Interviewer: The starting design is a nanobody against a HicB family antitoxin from a Burkholderiaceae type II toxin-antitoxin system.
The target sequence is MKYTRFKKRPGKQSHLQARRGPRENCTLSYPIDLTPHSNSTLFVTFADVPEATSVGDNEANAIVQALDALEAAVEIYFAEMRMIPLSSRATRGQCVVTLPALVTSKVLFANEMLRQG
The nanobody sequence is QVKLEESGGGLVQAGGSLRLSCAASGRTDGIFIMGWFRQTPGKERELVAAINTVTGRTHYADSVKGRFTISRDNAKSTVYLQMNSLKPEDTAVYYCAAFDSRTHTEYWGPGTQVTVSS

Co-folded model of the target and the binder:
Amino acid sequence: MKYTRFKKRPGKQSHLQARRGPRENCTLSYPIDLTPHSNSTLFVTFADVPEATSVGDNEANAIVQALDALEAAVEIYFAEMRMIPLSSRATRGQCVVTLPALVTSKVLFANEMLRQG
Amino acid sequence: QVKLEESGGGLVQAGGSLRLSCAASGRTDGIFIMGWFRQTPGKERELVAAINTVTGRTHYADSVKGRFTISRDNAKSTVYLQMNSLKPEDTAVYYCAAFDSRTHTEYWGPGTQVTVSS
Repeated sequence: MKYTRFKKRPGKQSHLQARRGPRENCTLSYPIDLTPHSNSTLFVTFADVPEATSVGDNEANAIVQALDALEAAVEIYFAEMRMIPLSSRATRGQCVVTLPALVTSKVLFANEMLRQG
Repeated sequence: QVKLEESGGGLVQAGGSLRLSCAASGRTDGIFIMGWFRQTPGKERELVAAINTVTGRTHYADSVKGRFTISRDNAKSTVYLQMNSLKPEDTAVYYCAAFDSRTHTEYWGPGTQVTVSS
């Protein structure tokens, strides 16, 4: 049985790709704690953003409600011109709620503007 | 450290209305969610409605949507439950609850009886 050769492309990778500098984390994923109550009710708390505390009828619903609550809390920070807390690292096994990219960009921009005064 | 005081329960005919009140006092700065649970004998407490005390976002059990409305008065640290179109199935002890988001401590009122007669 004959070995089939795979031919390499004749061109070489001759262009240096500009290496981006160290990447800043452009994703804000906030750790949550789920506290069960009776009848599958779940309370969701955010250590970084306690204003986003929420509740749901089950785990999937609670996480959806938590994202909505987080976005609402962020809007309050915007309106009050307060530094929005950035996300902490999740501990092992901890769930996270991730802000949409557009909202993340607004948070980082607003915080930078407040830092500059 | 948080005390909850409920009022407004009683006896009402089916189709009628009641308004429950819950006043929170003490150290409430960690309380970001308050709500109402209800319990019938032999069953677990079930969530009826909840409100976030900062954002004003609300959550309702399916069984009460469109009939019950939770609201708050931040100046008085008070939440209300307006119960309209009451049914005999709404008969229960209603408990006000507050959840401290930082310590995960639950605070409960003593409960108020709501009885809906046919």
How does it sit?

Designer: Every structure and outcome here is a computed prediction, not a measurement. Numbering runs sequentially along each chain, without an antibody scheme. CDR1 lies against the target's P50–E51 loop and the strands carrying F43 and V55. CDR2 hydrogen-bonds to that loop and reaches the helix around A72. CDR3 covers the strands near the target's D33 and T45, while the framework meets S38 and N39.

Interviewer: What does H104→K in CDR3 do?

Designer: It is predicted to improve binding. Histidine lies against the target's D33 and hydrogen-bonds to T45. Lysine gives up that bond but forms a salt bridge with D33, probably because it carries a dependable positive charge. This design becomes the baseline, the best so far.

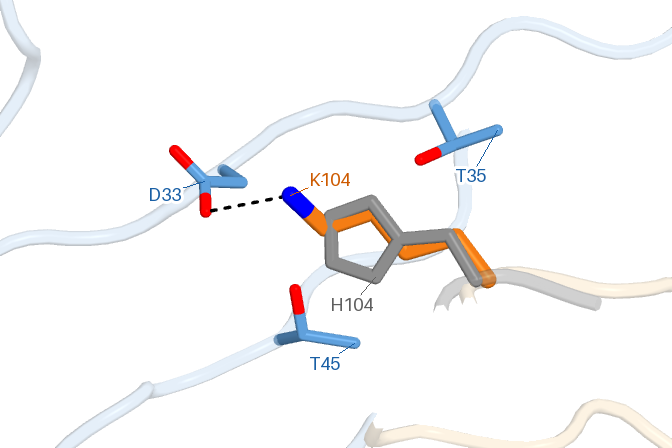
H104→K near the target's D33, T35 and T45, with the old side chain gray, the new one orange and target residues blue. Throughout, dashed lines are the polar contacts of just the one model drawn; the text goes by what most predictions agree on, which may be fewer bonds.

Interviewer: And T55→I in CDR2?

Designer: That ranks higher and joins K104 in the baseline. Threonine touches A72 and A73 on the target helix, and isoleucine extends the contact to A69 and I76. Trading a hydroxyl for more hydrocarbon plausibly suits this nonpolar patch.

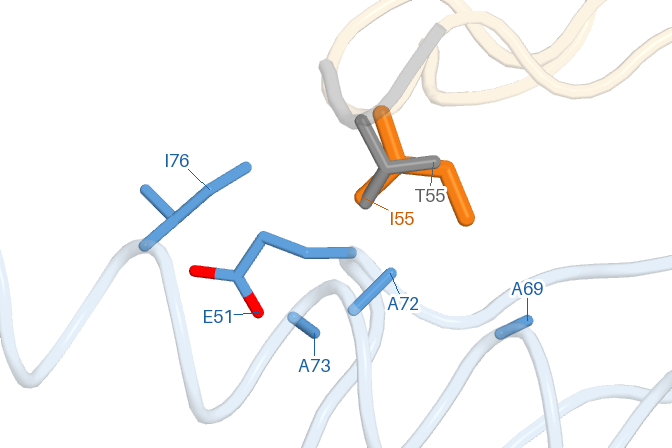
T55→I beside the target's A69, A72, A73 and I76.

Interviewer: How about F32→K/I55→R, in CDR1 and CDR2?

Designer: The pair is predicted to destabilize the complex severely, and no reliable arrangement emerges. Charges replace nonpolar groups that rested on the target's P50–E51 loop and its helix, but I can't apportion the blame.

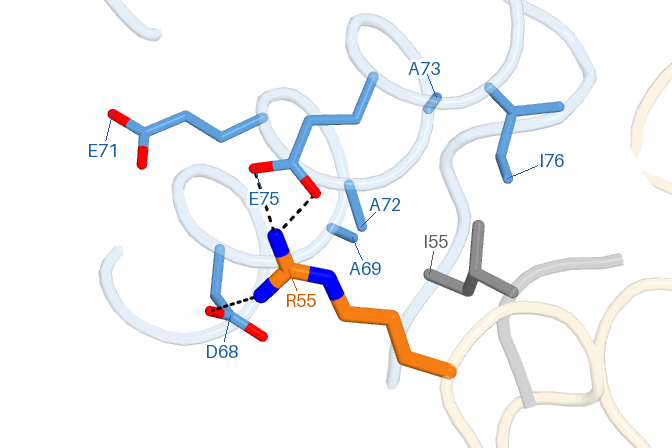
I55→R among the target's D68, A72, E75 and I76.

Interviewer: F99→Y, in CDR3?

Designer: It ranks about level with the baseline. The ring's contact shifts from the target's F43 to T45, and a few contacts elsewhere loosen. The added hydroxyl brings no evident benefit.

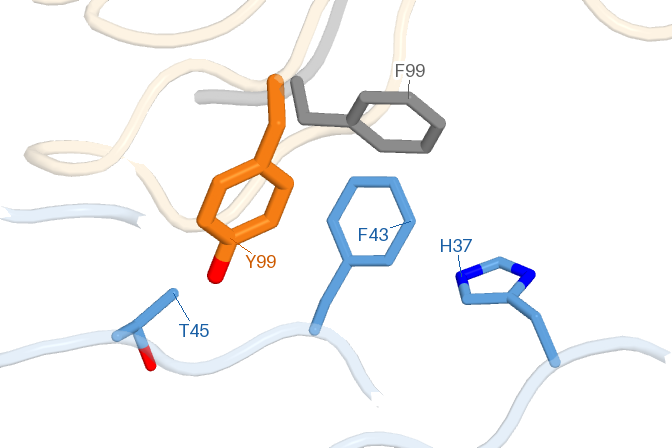
F99→Y near the target's H37, F43 and T45.

Interviewer: What happens with F32→M/A50→H?

Designer: This design ranks lower. Methionine keeps the target's P50 but loses E51. In CDR2, alanine only grazes the target's V55, whereas histidine presses against V55 and F43, and the binder's I33 loses F43. Crowding is possible, though this pair alone can't establish it.

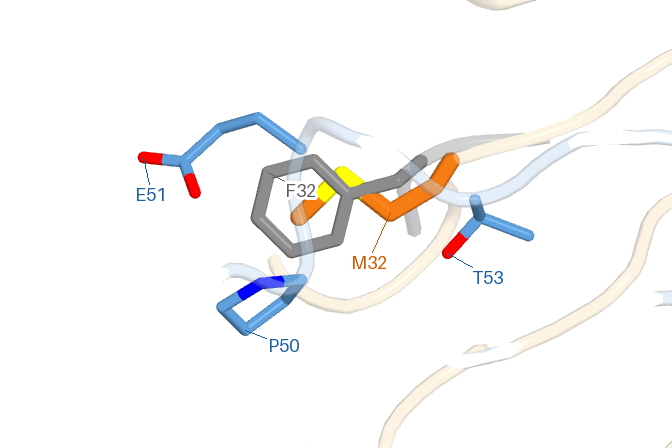
F32→M beside the target's P50, E51 and T53.

Interviewer: And I55→N?

Designer: It is predicted to impair binding. Asparagine only brushes the target's A69, A72 and I76, where isoleucine sits snugly. A polar amide probably gains little on that surface in exchange for shedding water.

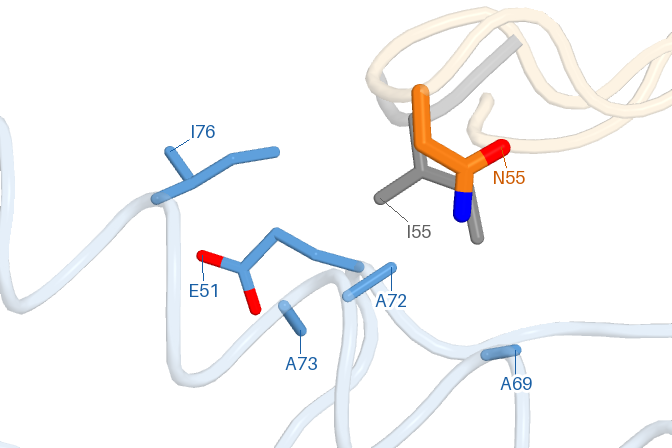
I55→N near the target's A69, A72 and I76.

Interviewer: F32→Y?

Designer: Predicted binding is essentially unchanged. Tyrosine covers the target's P50 and E51 as phenylalanine does, so the hydroxyl appears tolerated.

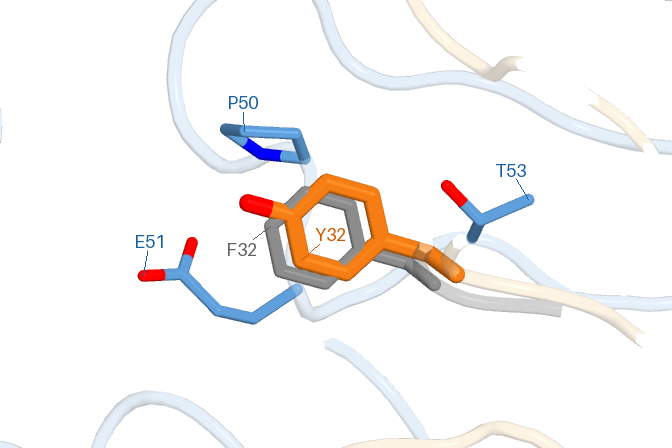
F32→Y beside the target's P50 and E51.

Interviewer: What about S101→L in CDR3?

Designer: The ranking holds steady. Serine's hydrogen bond to the target's T53 disappears, and leucine leans on T45 instead. Either that bond is dispensable or the new contact compensates.

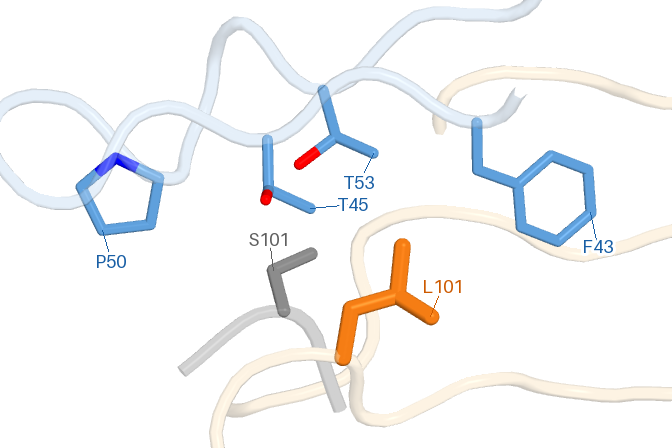
S101→L near the target's T45, P50 and T53.

Interviewer: And F32→M by itself?

Designer: It ranks about the same as the baseline, although methionine again keeps only the target's P50. That points to A50→H, alone or in combination, as the trouble in the earlier pair.

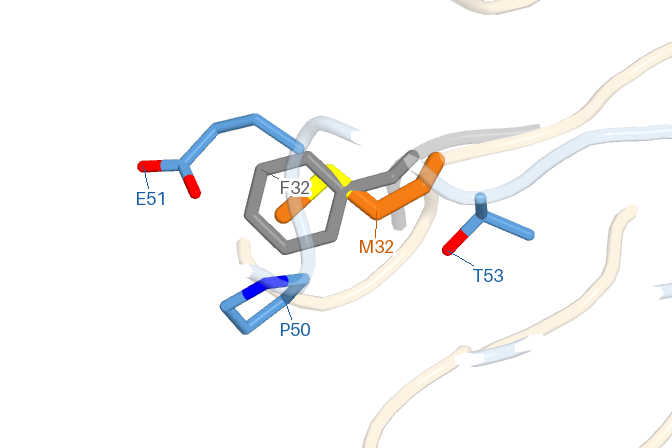
F32→M near the target's P50 and E51.

Interviewer: How does F32→W/F99→W fare?

Designer: It is predicted to destabilize the complex. W32 retains the target's P50 and E51, and W99 spreads beyond F43 to T35 and T45. The contacts don't explain the decline, and either large ring could be responsible.

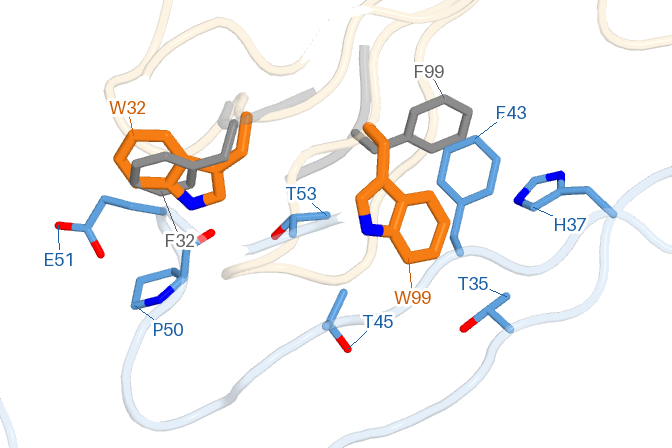
F32→W/F99→W with the target's T35, F43, T45, P50 and E51.

Interviewer: I55→V?

Designer: There is no appreciable change in rank. Valine loses the target's A69 but keeps A72, A73 and I76. It shares isoleucine's nonpolar character and branching near the backbone, which may be enough.

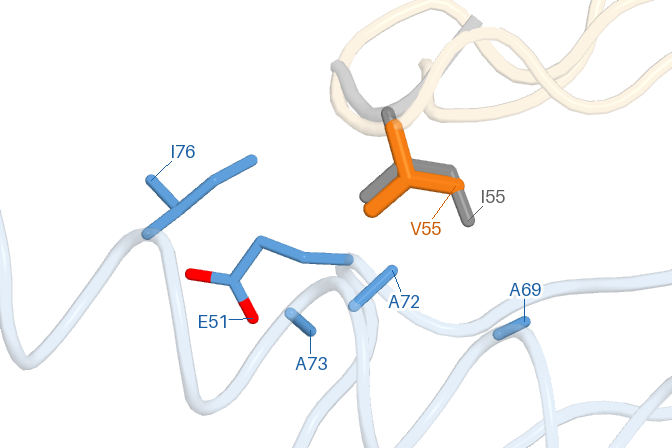
I55→V beside the target's A69, A72, A73 and I76.

Interviewer: What of S101→Y/E106→S, both in CDR3?

Designer: Together they leave predicted binding about where it was. Tyrosine exchanges the hydrogen bond to the target's T53 for contact with P50. Position 106 only skims the target's H37, before and after.

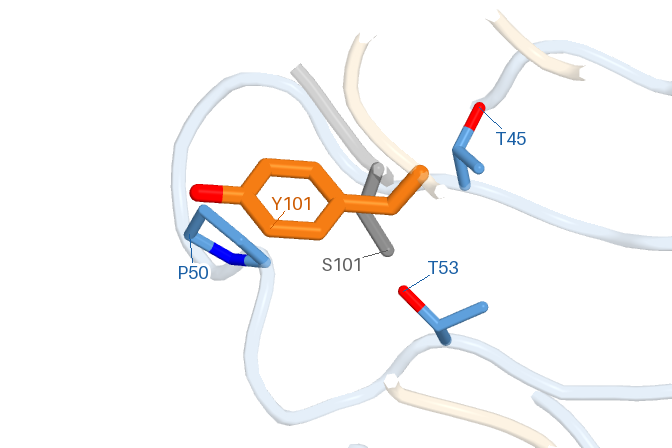
S101→Y near the target's T45, P50 and T53.

Interviewer: And R57→Y/S101→N?

Designer: That design ranks lower. In CDR2, tyrosine lies against the target's D68 and A69 but cannot reproduce arginine's salt bridge with D68. N101 preserves the hydrogen bond to T53. The lost charge pair is my suspect, though neither replacement is isolated.

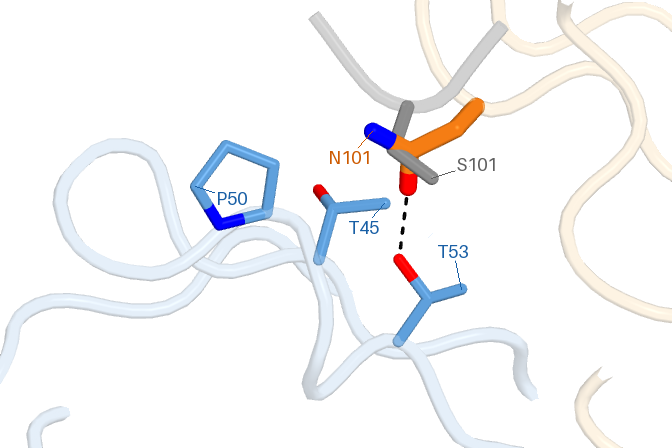
S101→N near the target's T45, P50 and T53.

Interviewer: F32→L?

Designer: Leucine is predicted to impair binding. It keeps the target's P50 and loses E51, but so does methionine without penalty, so contacts alone don't account for this.

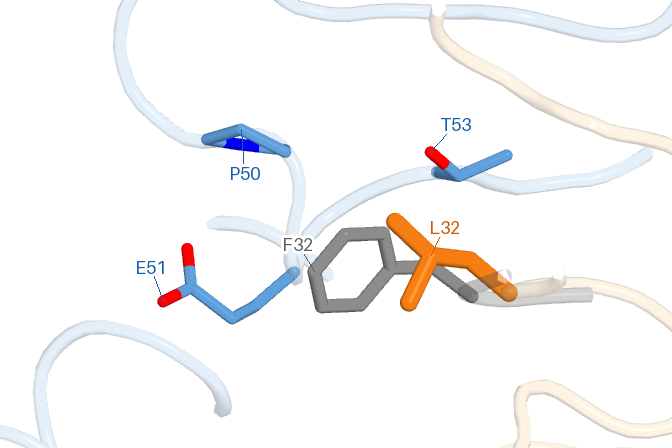
F32→L beside the target's P50 and E51.

Interviewer: What does I55→M do?

Designer: It ranks below the baseline, despite touching the same target residues, A69, A72, A73 and I76. Perhaps flexible methionine costs more to hold in place than compact isoleucine or valine.

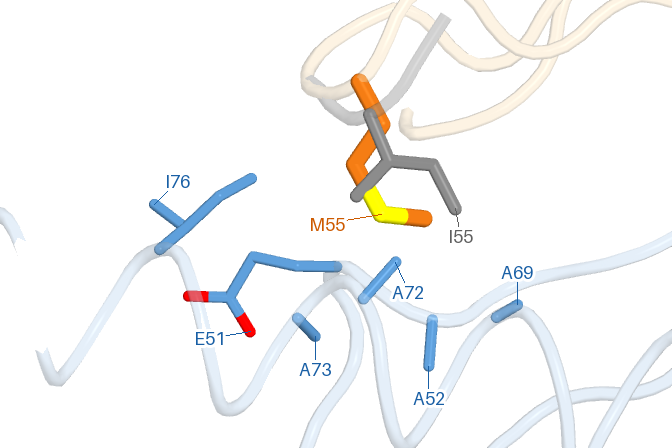
I55→M against the target's A69, A72, A73 and I76.

Interviewer: R102→T, in CDR3?

Designer: The ranking hardly moves. Arginine just grazes the target's P50 and threonine makes no persistent contact, so there seems little to lose.

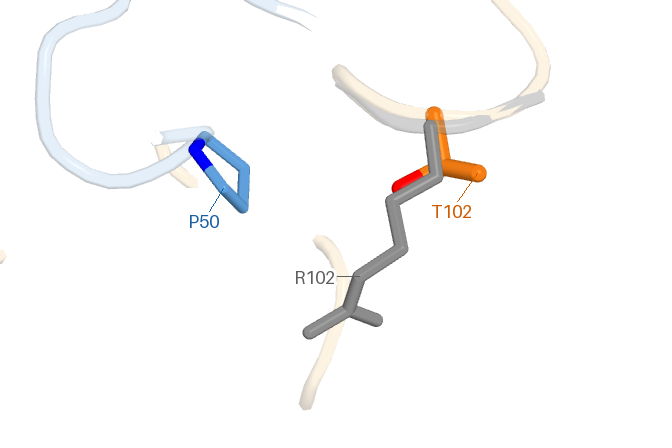
R102→T near the target's P50.

Interviewer: And I33→L/F99→L, in CDR1 and CDR3?

Designer: The pair is predicted to stabilize the complex and enters the baseline. L33 keeps the target's F43, T53 and V55 but releases S54, while L99 touches F43 more lightly than the ring did. Elsewhere, the binder's F37, E44 and S101 gain contact with the target's F43, S38 and P50, respectively. The surfaces may settle together better, but neither leucine can claim the credit alone.

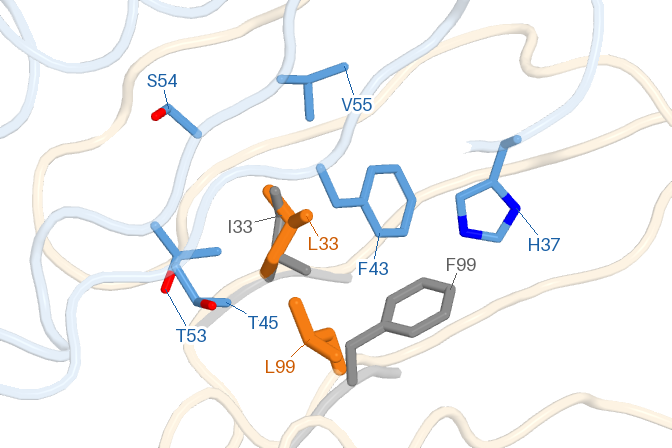
I33→L/F99→L around the target's F43, T45, T53 and V55.

Interviewer: How about K104→N?

Designer: It ranks far lower, with no dependable binding geometry. Lysine lies against the target's D33 and T45 and forms the salt bridge to D33. Short, neutral asparagine presumably lacks both the reach and the charge.

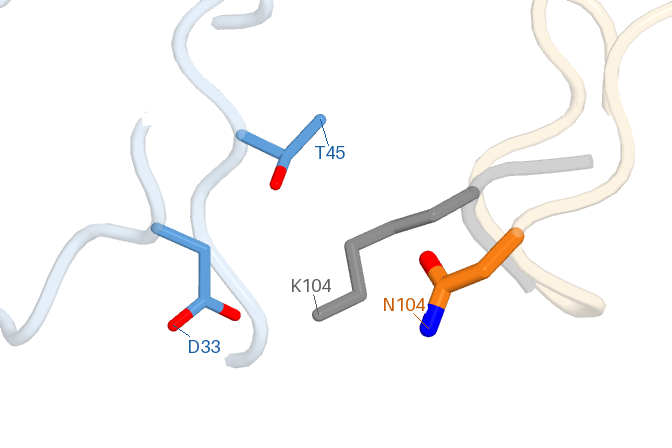
K104→N laid onto the earlier design's pose, near the target's D33 and T45.

Interviewer: And I55→R/K104→Q?

Designer: It is predicted to impair binding drastically, and the binder's placement becomes uncertain. Arginine brings charge to the target's nonpolar helix patch, while glutamine cannot form the salt bridge with D33. Both fit earlier warnings, but their effects can't be separated.

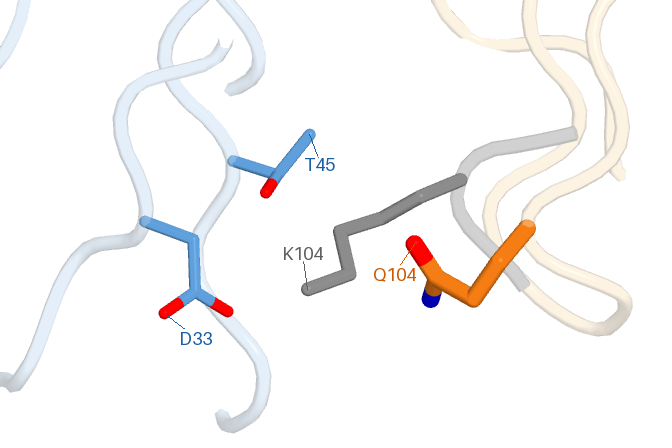
K104→Q laid onto the earlier design's pose, near the target's D33 and T45.

Interviewer: Which design is best overall?

Designer: The one carrying I33→L/T55→I/F99→L/H104→K. It ranks far higher than the start, and its interface is predicted with confidence.
Its sequence is QVKLEESGGGLVQAGGSLRLSCAASGRTDGIFLMGWFRQTPGKERELVAAINTVIGRTHYADSVKGRFTISRDNAKSTVYLQMNSLKPEDTAVYYCAALDSRTKTEYWGPGTQVTVSS

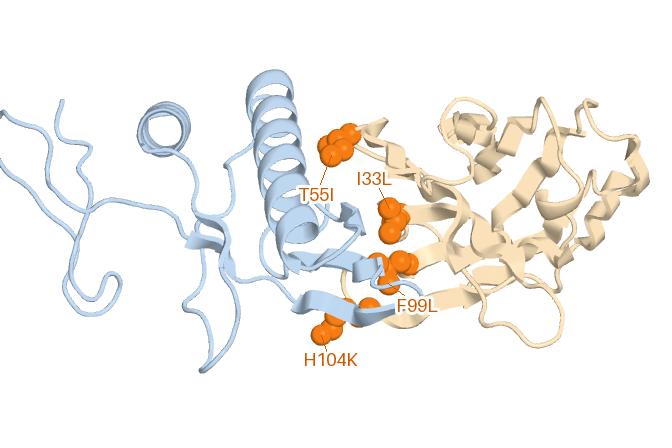
The whole final complex, with the target pale blue, the binder pale orange and side chains that differ from the start as orange spheres.

Interviewer: What does this target want from a binder?

Designer: The predictions favor lysine at binder position 104, facing the target's D33, and isoleucine or valine at 55, on the helix patch around A72. They favor the leucine pair at 33 and 99 near the target's F43, and phenylalanine, tyrosine or methionine at 32, over P50. With less direct evidence, they support keeping arginine at 57 opposite D68 and a small residue at 50. The binder's N52 and H59 hydrogen-bond to the target's loops but are never varied, while 101, 102 and 106 appear tolerant.

They disfavor neutral amides at 104, asparagine, methionine and probably arginine at 55, leucine at 32, and paired tryptophans at 32 and 99. Matching charge and shape appears to matter more than simply enlarging the contact.